User: Here are the two starting sequences.

Target, an isochorismatase family protein from Streptococcus mutans: MSKALIVIDIQEGLINLEPYARGQFIENTQKVIQHFRQHQDEVIFFRHSEGEGLLATETANWQIYHELQPYPEEKIVNKFYNSIFKETGLKEYLDSKGIDKLTLLECRQNFVLMFLQKWLLNMAISLS

Binder, a nanobody: DVQLVESGGGLVQPGGSLRLSCAASGRSISDRTMGWFRQAPGKEREFVVAIFSDGKTIDAVSLEGRFTISRDNAKNTVYLQINSLRPEDTAVYYCASGGEEIYYGVGREDFYDYWGQGTLVTVSS

Predicted starting complex, target first:
Amino acid sequence: MSKALIVIDIQEGLINLEPYARGQFIENTQKVIQHFRQHQDEVIFFRHSEGEGLLATETANWQIYHELQPYPEEKIVNKFYNSIFKETGLKEYLDSKGIDKLTLLECRQNFVLMFLQKWLLNMAISLS
Amino acid sequence: DVQLVESGGGLVQPGGSLRLSCAASGRSISDRTMGWFRQAPGKEREFVVAIFSDGKTIDAVSLEGRFTISRDNAKNTVYLQINSLRPEDTAVYYCASGGEEIYYGVGREDFYDYWGQGTLVTVSS
Repeated sequence: MSKALIVIDIQEGLINLEPYARGQFIENTQKVIQHFRQHQDEVIFFRHSEGEGLLATETANWQIYHELQPYPEEKIVNKFYNSIFKETGLKEYLDSKGIDKLTLLECRQNFVLMFLQKWLLNMAISLS
Repeated sequence: DVQLVESGGGLVQPGGSLRLSCAASGRSISDRTMGWFRQAPGKEREFVVAIFSDGKTIDAVSLEGRFTISRDNAKNTVYLQINSLRPEDTAVYYCASGGEEIYYGVGREDFYDYWGQGTLVTVSS
């Protein structure tokens, strides 16, 4: 049974909006990433991607938060929907690697998530 | 048109293990995504783990791998194995059924169409 860690939307633009969320959360995230690496399990990074706005593709805010330091061989996937499976090719990739167990790691601190939802509501982007 | 009934809850000691069952009726769950959620007293319901129709599973890193979902399509039943129980695991545990589009998010209860009534797990000190 092969496993993967899915690191979801830990991006410059989101982390830098909430300095409070950086300290312990980033340290814990680094420890979890290293745990999976040490066990030869995959680590896959997801970037939430937009055409415009805070997480517009190819911007500094859109990049994986720099302290996570993805290895060159680690997969980075751009997603345009909340689902990590929708139009990402993830299921096919997992099948090709024989990966059957996923562990999700996301920035779920109330301040960061609530701020993003409020910001998106003000921009009228994702709730319609 | 799917009815879900959880069972197996009860009082357990810290460090113990417990297996919850979710029996489905009315429709086969073989092509559905099945999940477990929990709600501790005074808290919002939170995602625990889910299993796709192809057998892949998703859990949250905060649960430290202590929760394992499985399914038995022949019995139309889903299970939750909870190991190394802690007092903070005290909650009502809910089984839920949704389509094949799974979301990774906590708080995304709106992707699940059917819910059980829950089974209480109490971890004593």

Where do they meet?

Advisor: The binder's CDR2 pairs backbone to backbone with the target from Asp100 to Leu104, mostly a strand, and framework Val61 extends the pairing. CDR2 also reaches a target helix bearing Lys91, Leu94 and Asp95, while CDR2 and CDR3 both touch the target loop from Asn82 to Phe85. Numbering is sequential along each chain, with no antibody scheme. Every structure and binding verdict here is computed rather than measured.

User: The opening trial changes the binder's threonine 57 to asparagine in CDR2, with tyrosine 104 to leucine and arginine 108 to glycine in CDR3. Is this predicted to be a stronger binder?

Advisor: No, weaker, and no reliable complex emerges. In the starting design, Thr57 pairs with the backbone of target Asp100 and Leu102, Tyr104 rests against target Ile8 and Asn82, and Arg108 grazes Asn82. Threonine suits a strand better than asparagine does, which may matter, but the three swaps can't be separated.

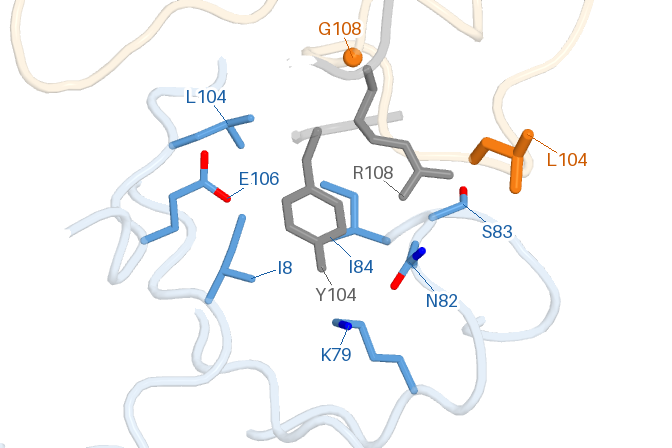
Tyrosine 104 to leucine and arginine 108 to glycine, overlaid on the earlier pose near target Ile8 and Asn82, with old side chains gray, new ones orange and target residues blue. Each close-up shows one of several predicted models, with close polar atoms joined by dashes; the discussion ignores those that don't recur across predictions.

User: Should isoleucine 58 to threonine, in CDR2, be considered a predicted gain-of-binding variant?

Advisor: No, it is predicted to lose binding. Ile58 lies against target Leu102 and Leu104, whereas the threonine variant finds no dependable pose. Threonine keeps the branched shape but brings a hydroxyl, probably a poor match for two leucines.

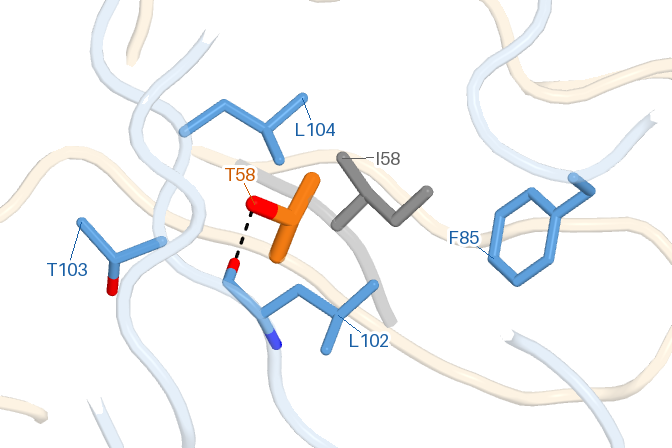
Isoleucine 58 to threonine, with target Phe85, Leu102 and Leu104.

User: Does isoleucine 102 to phenylalanine, in CDR3, show enhanced modelled affinity over the running best?

Advisor: No, comparable. Ile102 touches target Phe85 and hydrogen-bonds through its backbone to Ser83; the new ring leans on target Lys91 instead. The binder's Tyr103 and Tyr104 pick up target Lys91 and Lys86 respectively, while its Val61 leaves target Val32. The exchanges seem to cancel, and the starting design remains the running best.

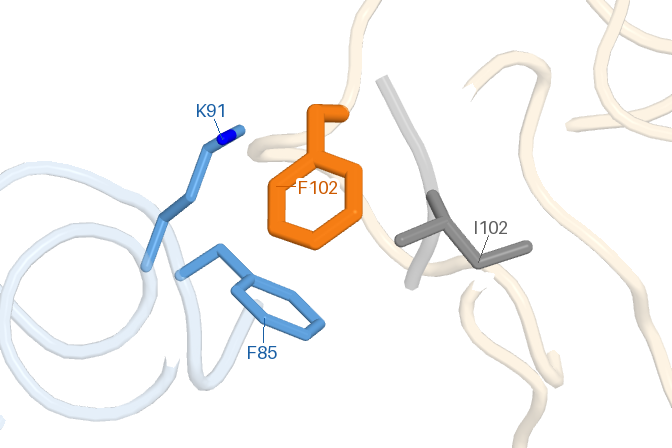
Isoleucine 102 to phenylalanine near target Phe85 and Lys91, with the old binder overlaid on the new pose.

User: Take aspartate 54 to proline and aspartate 59 to arginine in CDR2, plus arginine 108 to glutamine in CDR3. Is that computed to bind more strongly?

Advisor: No, more weakly, with no trustworthy pose. Proline cannot make Asp54's salt bridge to target Lys91, and it restricts the backbone. Arginine reverses the charge of Asp59, which pairs with the target strand and hydrogen-bonds to its Thr103. The binder's Arg108 has little contact to lose, but no single swap can be blamed.

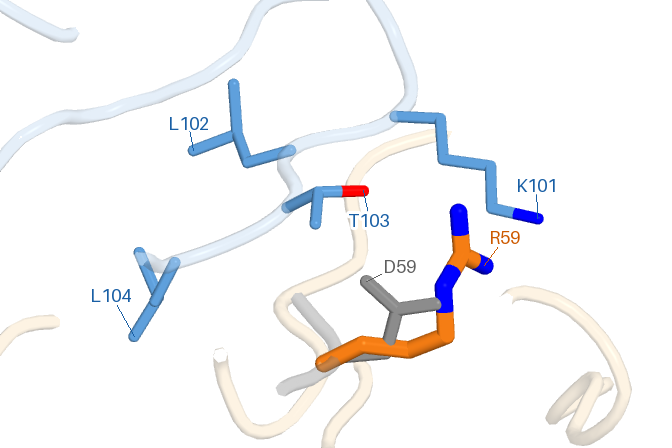
Aspartate 59 to arginine, overlaid on the earlier pose beside target Lys101 through Leu104.

User: Would the predictions count phenylalanine 52 to tyrosine, in CDR2, as a gain of binding?

Advisor: No, as a loss. The binder's Phe52 sits against target Phe85, and with tyrosine the complex can't be placed with confidence. The only addition is a hydroxyl, so this ring contact may lack either the room or a hydrogen-bond partner for it.

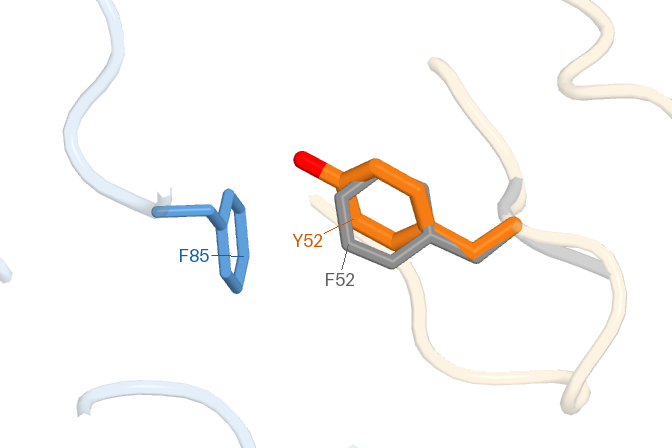
Phenylalanine 52 to tyrosine, overlaid on the earlier pose beside target Phe85.

User: Within CDR2, do lysine 56 to tyrosine, isoleucine 58 to valine and aspartate 59 to leucine together enhance predicted affinity?

Advisor: No, it is diminished, and the pose is uncertain. The binder's Lys56 lies along target Leu94, forms salt bridges with Asp95 and Asp100, and hydrogen-bonds to the Ile99 backbone. Tyrosine lacks that charge, valine trims the side chain facing the target leucines, and leucine can't supply Asp59's side-chain hydrogen bonding. The lost charge is a plausible cause, though it isn't isolated.

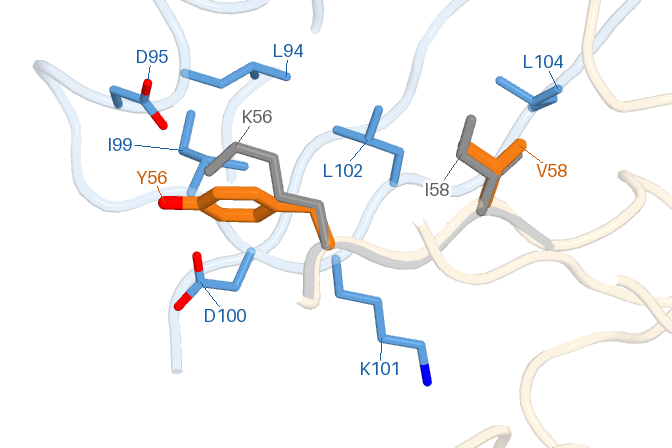
Lysine 56 to tyrosine and isoleucine 58 to valine, overlaid on the earlier pose near target Asp95, Asp100, Leu102 and Leu104.

User: Is the isoleucine 58 to phenylalanine variant expected to be a stronger binder?

Advisor: No, a weaker one. Isoleucine's fit against target Leu102 and Leu104 gives way to an unreliable pose. Phenylalanine is also hydrophobic, so size or shape is the likelier problem.

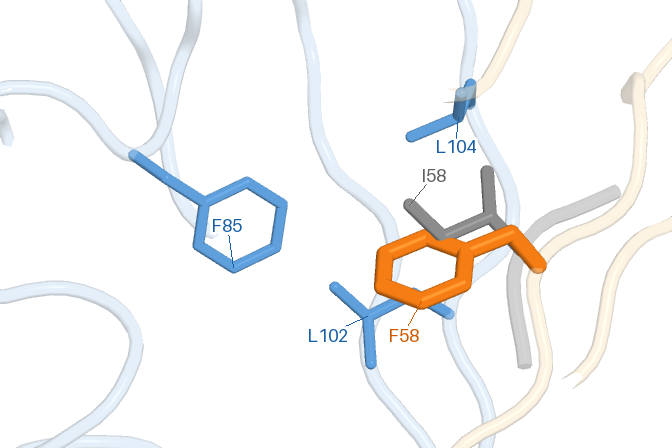
Isoleucine 58 to phenylalanine, with target Phe85, Leu102 and Leu104.

User: Should tyrosine 104 to asparagine, in CDR3, be considered a gain-of-binding variant in the predictions?

Advisor: Yes, the predicted gain is large, and this becomes the running best. Tyr104 contacts target Ile8 and Asn82. Asn104 instead lies against target Lys86 and hydrogen-bonds through its backbone to Ser83, while the binder's Tyr103 gains target Lys91. A small polar residue may let CDR3 settle more comfortably against this loop.

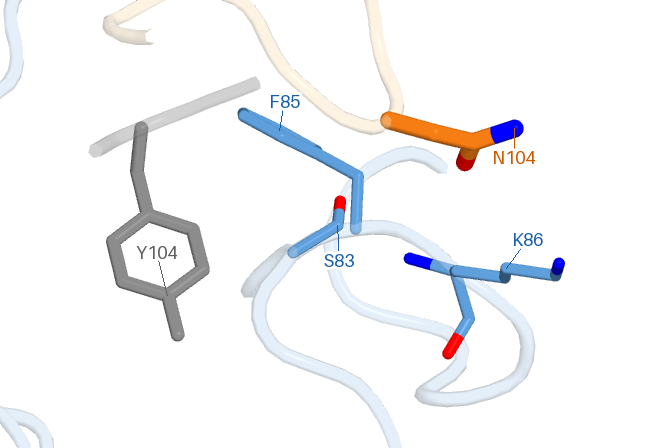
Tyrosine 104 to asparagine near target Ser83, Phe85 and Lys86, with the old binder overlaid on the new pose.

User: Does isoleucine 58 to tyrosine show enhanced computed affinity over the new running best?

Advisor: No, it is greatly diminished. The contact with target Leu102 and Leu104 is replaced by no convincing complex at all. Tyrosine combines phenylalanine's bulk with a hydroxyl like threonine's, and the three results suggest this spot needs something compact and nonpolar.

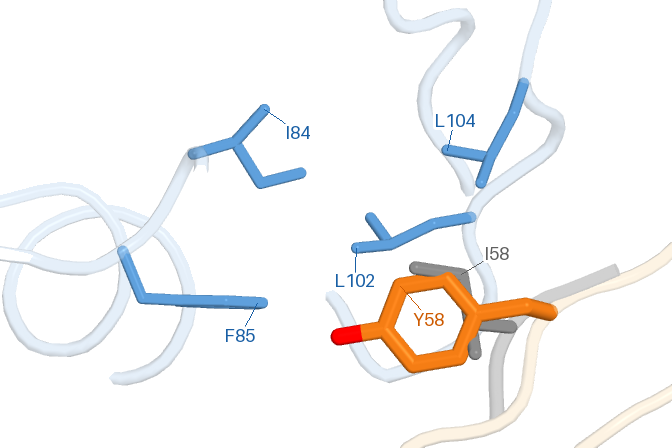
Isoleucine 58 to tyrosine, with target Ile84, Phe85, Leu102 and Leu104.

User: Is tyrosine 103 to asparagine, in CDR3, predicted to make a stronger binder?

Advisor: Yes, stronger, so it joins Asn104 in the running best. Tyr103 presses on target Phe85 and Lys91, whereas Asn103 only brushes Ser83 and Phe85. The binder's Ile102 takes over both of the tyrosine's contacts, so removing the ring may make room for its neighbor. The gain comes even though binder Val61 loses packing on target Leu104 and Leu105, and binder Lys56 nears the like-charged target Lys91.

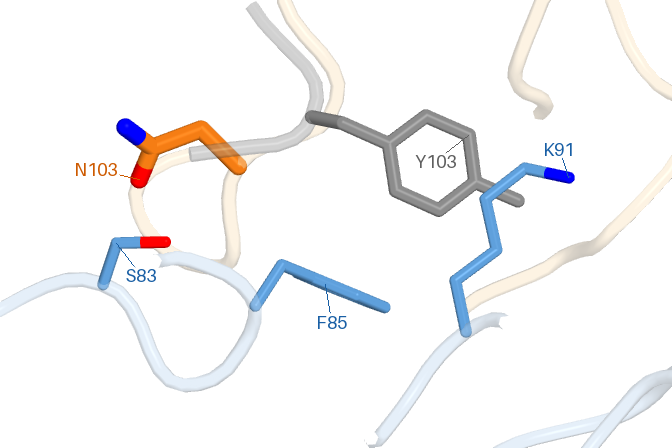
Tyrosine 103 to asparagine, with target Ser83, Phe85 and Lys91.

User: Consider serine 28 to threonine in CDR1, isoleucine 58 to valine in CDR2 and isoleucine 102 to phenylalanine in CDR3. Is that a modelled gain of binding?

Advisor: Yes, it gains in the model, and all three swaps carry forward. Position 28 has no lasting target contact either way. Val58 keeps target Leu102 and Leu104, and Phe102 keeps target Phe85 and Lys91. With the same partners before and after, the contacts don't explain the gain. Phe102 alone was neutral in an earlier background, and no one swap can take the credit.

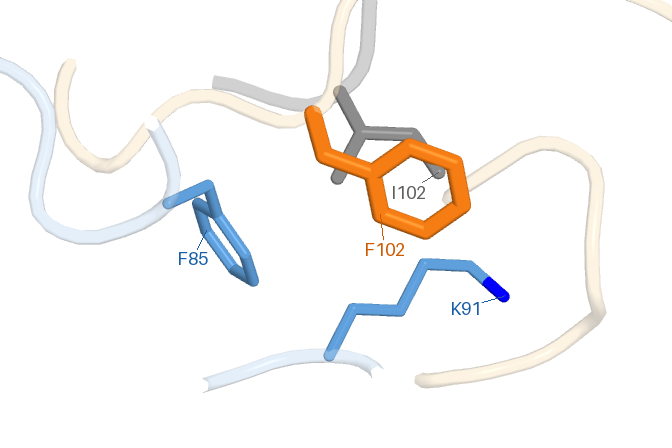
Isoleucine 102 to phenylalanine, with target Phe85 and Lys91.

User: Does aspartate 59 to glutamine, in CDR2, enhance expected affinity over the running best?

Advisor: No, it is comparable, and Asp59 stays. Glutamine keeps the backbone pairing with target Leu102 but drops the hydrogen bond to target Thr103. That suggests neither this bond nor the negative charge is essential.

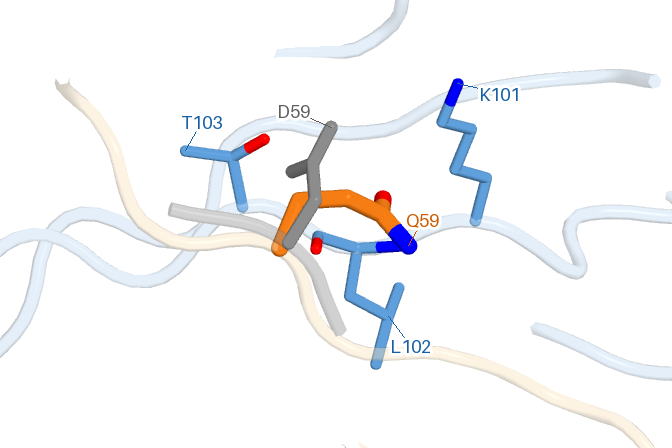
Aspartate 59 to glutamine, with target Lys101, Leu102 and Thr103.

User: Is the asparagine 103 to phenylalanine variant computed to be a stronger binder?

Advisor: No, a much weaker one. Asn103 grazes target Phe85; the ring does little more, skimming Ser83 and Phe85, and the binder shifts position. Those light contacts don't account for such a drop. Since tyrosine also does worse than asparagine here, an aromatic ring may crowd CDR3.

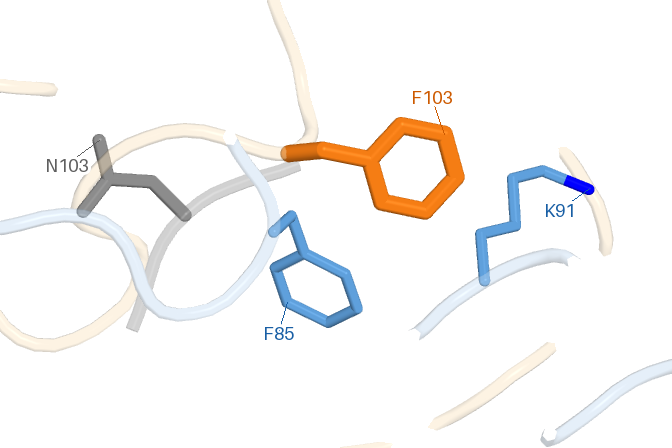
Asparagine 103 to phenylalanine, with target Phe85 and Lys91.

User: In CDR2, should aspartate 54 to glycine, lysine 56 to asparagine and valine 58 to isoleucine count as a predicted gain of binding?

Advisor: No, they bring a large predicted loss and no credible pose. The binder's Asp54 and Lys56 form salt bridges with target Lys91 and Asp95 respectively, and both charges disappear, along with the long chain lying on target Leu94. Isoleucine at 58 fits the target leucines in earlier designs, so suspicion falls on the other two swaps, without separating them.

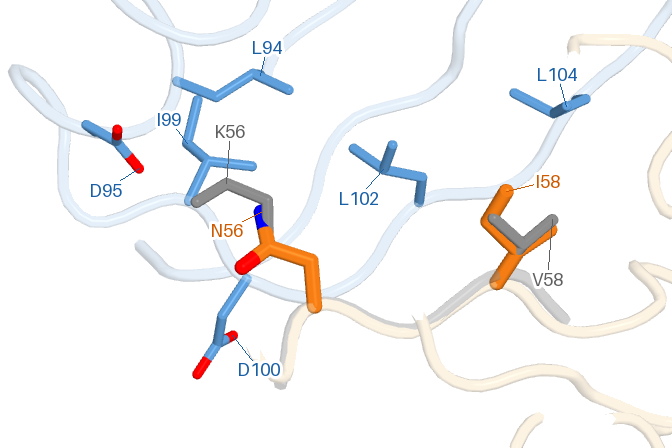
Lysine 56 to asparagine and valine 58 to isoleucine, overlaid on the earlier pose near target Leu94, Asp95, Leu102 and Leu104.

User: Does threonine 57 to tyrosine in CDR2, with asparagine 104 to tryptophan and arginine 108 to aspartate in CDR3, show enhanced modelled affinity?

Advisor: No, it is sharply diminished. In the running best, Asn104 nestles against target Ser83 and Ile84 and hydrogen-bonds to the backbones of Asn82 and Ile84. Tryptophan makes just a backbone bond to Ser83, and the pose moves. Tyr57 keeps its backbone pairing and adds target Lys101, the binder's Asp59 and Val61 regain pairing with target Leu104, and aspartate removes the like-charge encounter between binder Arg108 and target Arg108. Losing asparagine's bonds may outweigh all that, though the swaps come together.

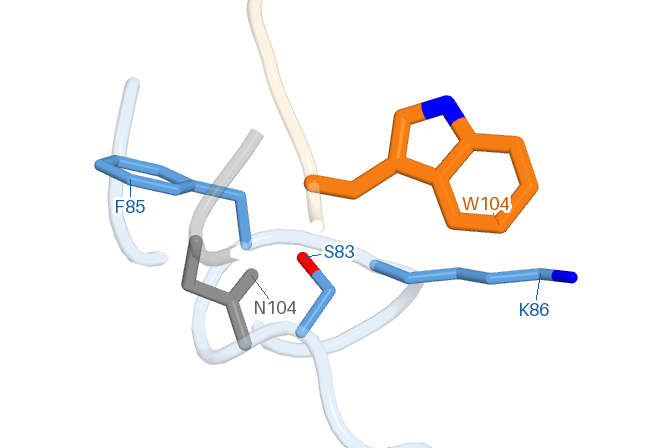
Asparagine 104 to tryptophan near target Ser83, Phe85 and Lys86, with the old binder overlaid on the new pose.

User: Is phenylalanine 102 to aspartate, in CDR3, predicted to bind more strongly?

Advisor: No, more weakly. Aspartate still touches target Phe85 and trades packing on Lys91 for a salt bridge, while binder Lys56 gains another with target Asp100. Charged groups are costly to strip of water, and the new pairs apparently don't make up for the lost hydrophobic surface.

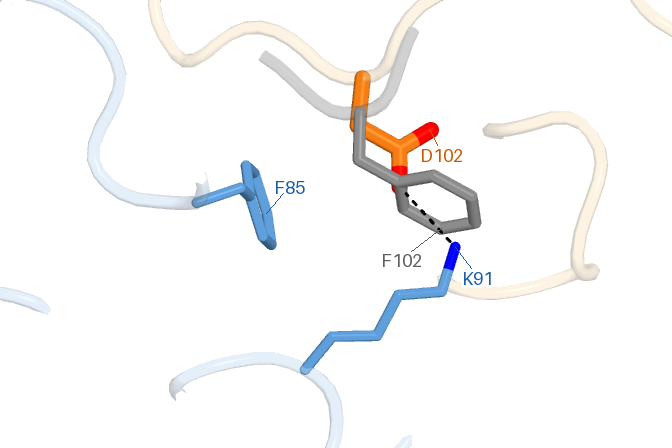
Phenylalanine 102 to aspartate, with target Phe85 and Lys91.

User: Should threonine 57 to histidine, in CDR2, be considered a computed gain-of-binding variant?

Advisor: No, it is computed to lose binding. His57 retains the pairing with target Asp100 and Leu102, adds a hydrogen bond to the Asp100 backbone and leans on target Lys101. The binder also shifts, its Glu46 reaching target Lys118 and its Val61 meeting target Phe115 and Trp119. The added contacts don't explain a loss; threonine may simply hold the strand in a better position.

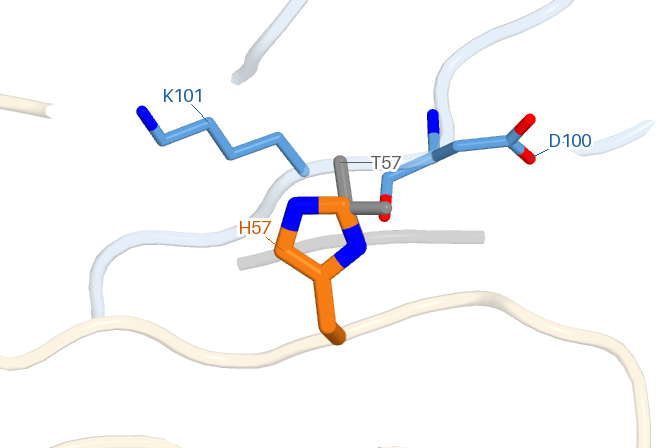
Threonine 57 to histidine, with target Asp100 and Lys101.

User: Which design is best overall?

Advisor: The one carrying serine 28 to threonine, isoleucine 58 to valine, isoleucine 102 to phenylalanine, tyrosine 103 to asparagine and tyrosine 104 to asparagine. It is predicted to bind far better than the start, with a confidently modelled interface.

Final sequence: DVQLVESGGGLVQPGGSLRLSCAASGRTISDRTMGWFRQAPGKEREFVVAIFSDGKTVDAVSLEGRFTISRDNAKNTVYLQINSLRPEDTAVYYCASGGEEFNNGVGREDFYDYWGQGTLVTVSS

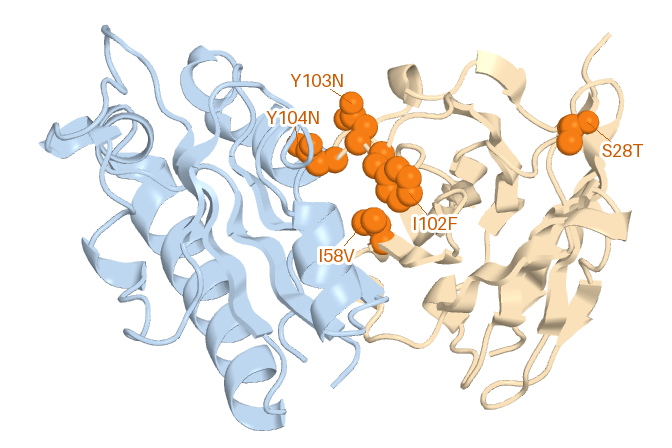
The whole final complex, with the target pale blue, the binder pale orange and side chains that differ from the start as orange spheres.

User: What does this target want from a binder?

Advisor: The predictions favor a CDR2 that pairs with the target strand through binder positions 57 and 59. Threonine is preferred at 57, while 59 accepts aspartate or glutamine. Between them, valine or isoleucine at 58 fits target Leu102 and Leu104, and framework Val61 rests on target Val32 and Thr103. The binder's Asp54 and Lys56 complement the target helix's Lys91 and Asp95, though they are changed only in combinations.

Around target Phe85, the predictions favor phenylalanine at binder position 52 and a hydrophobic side chain at 102. Asparagine does best among the residues tried at 103 and 104, with Asn104 bonding to the target loop's backbone.

They disfavor rings or a hydroxyl at binder position 58, tyrosine at 52, histidine at 57, aspartate at 102, and aromatics at 103 and 104. An extra contact or salt bridge alone is no assurance of better predicted binding.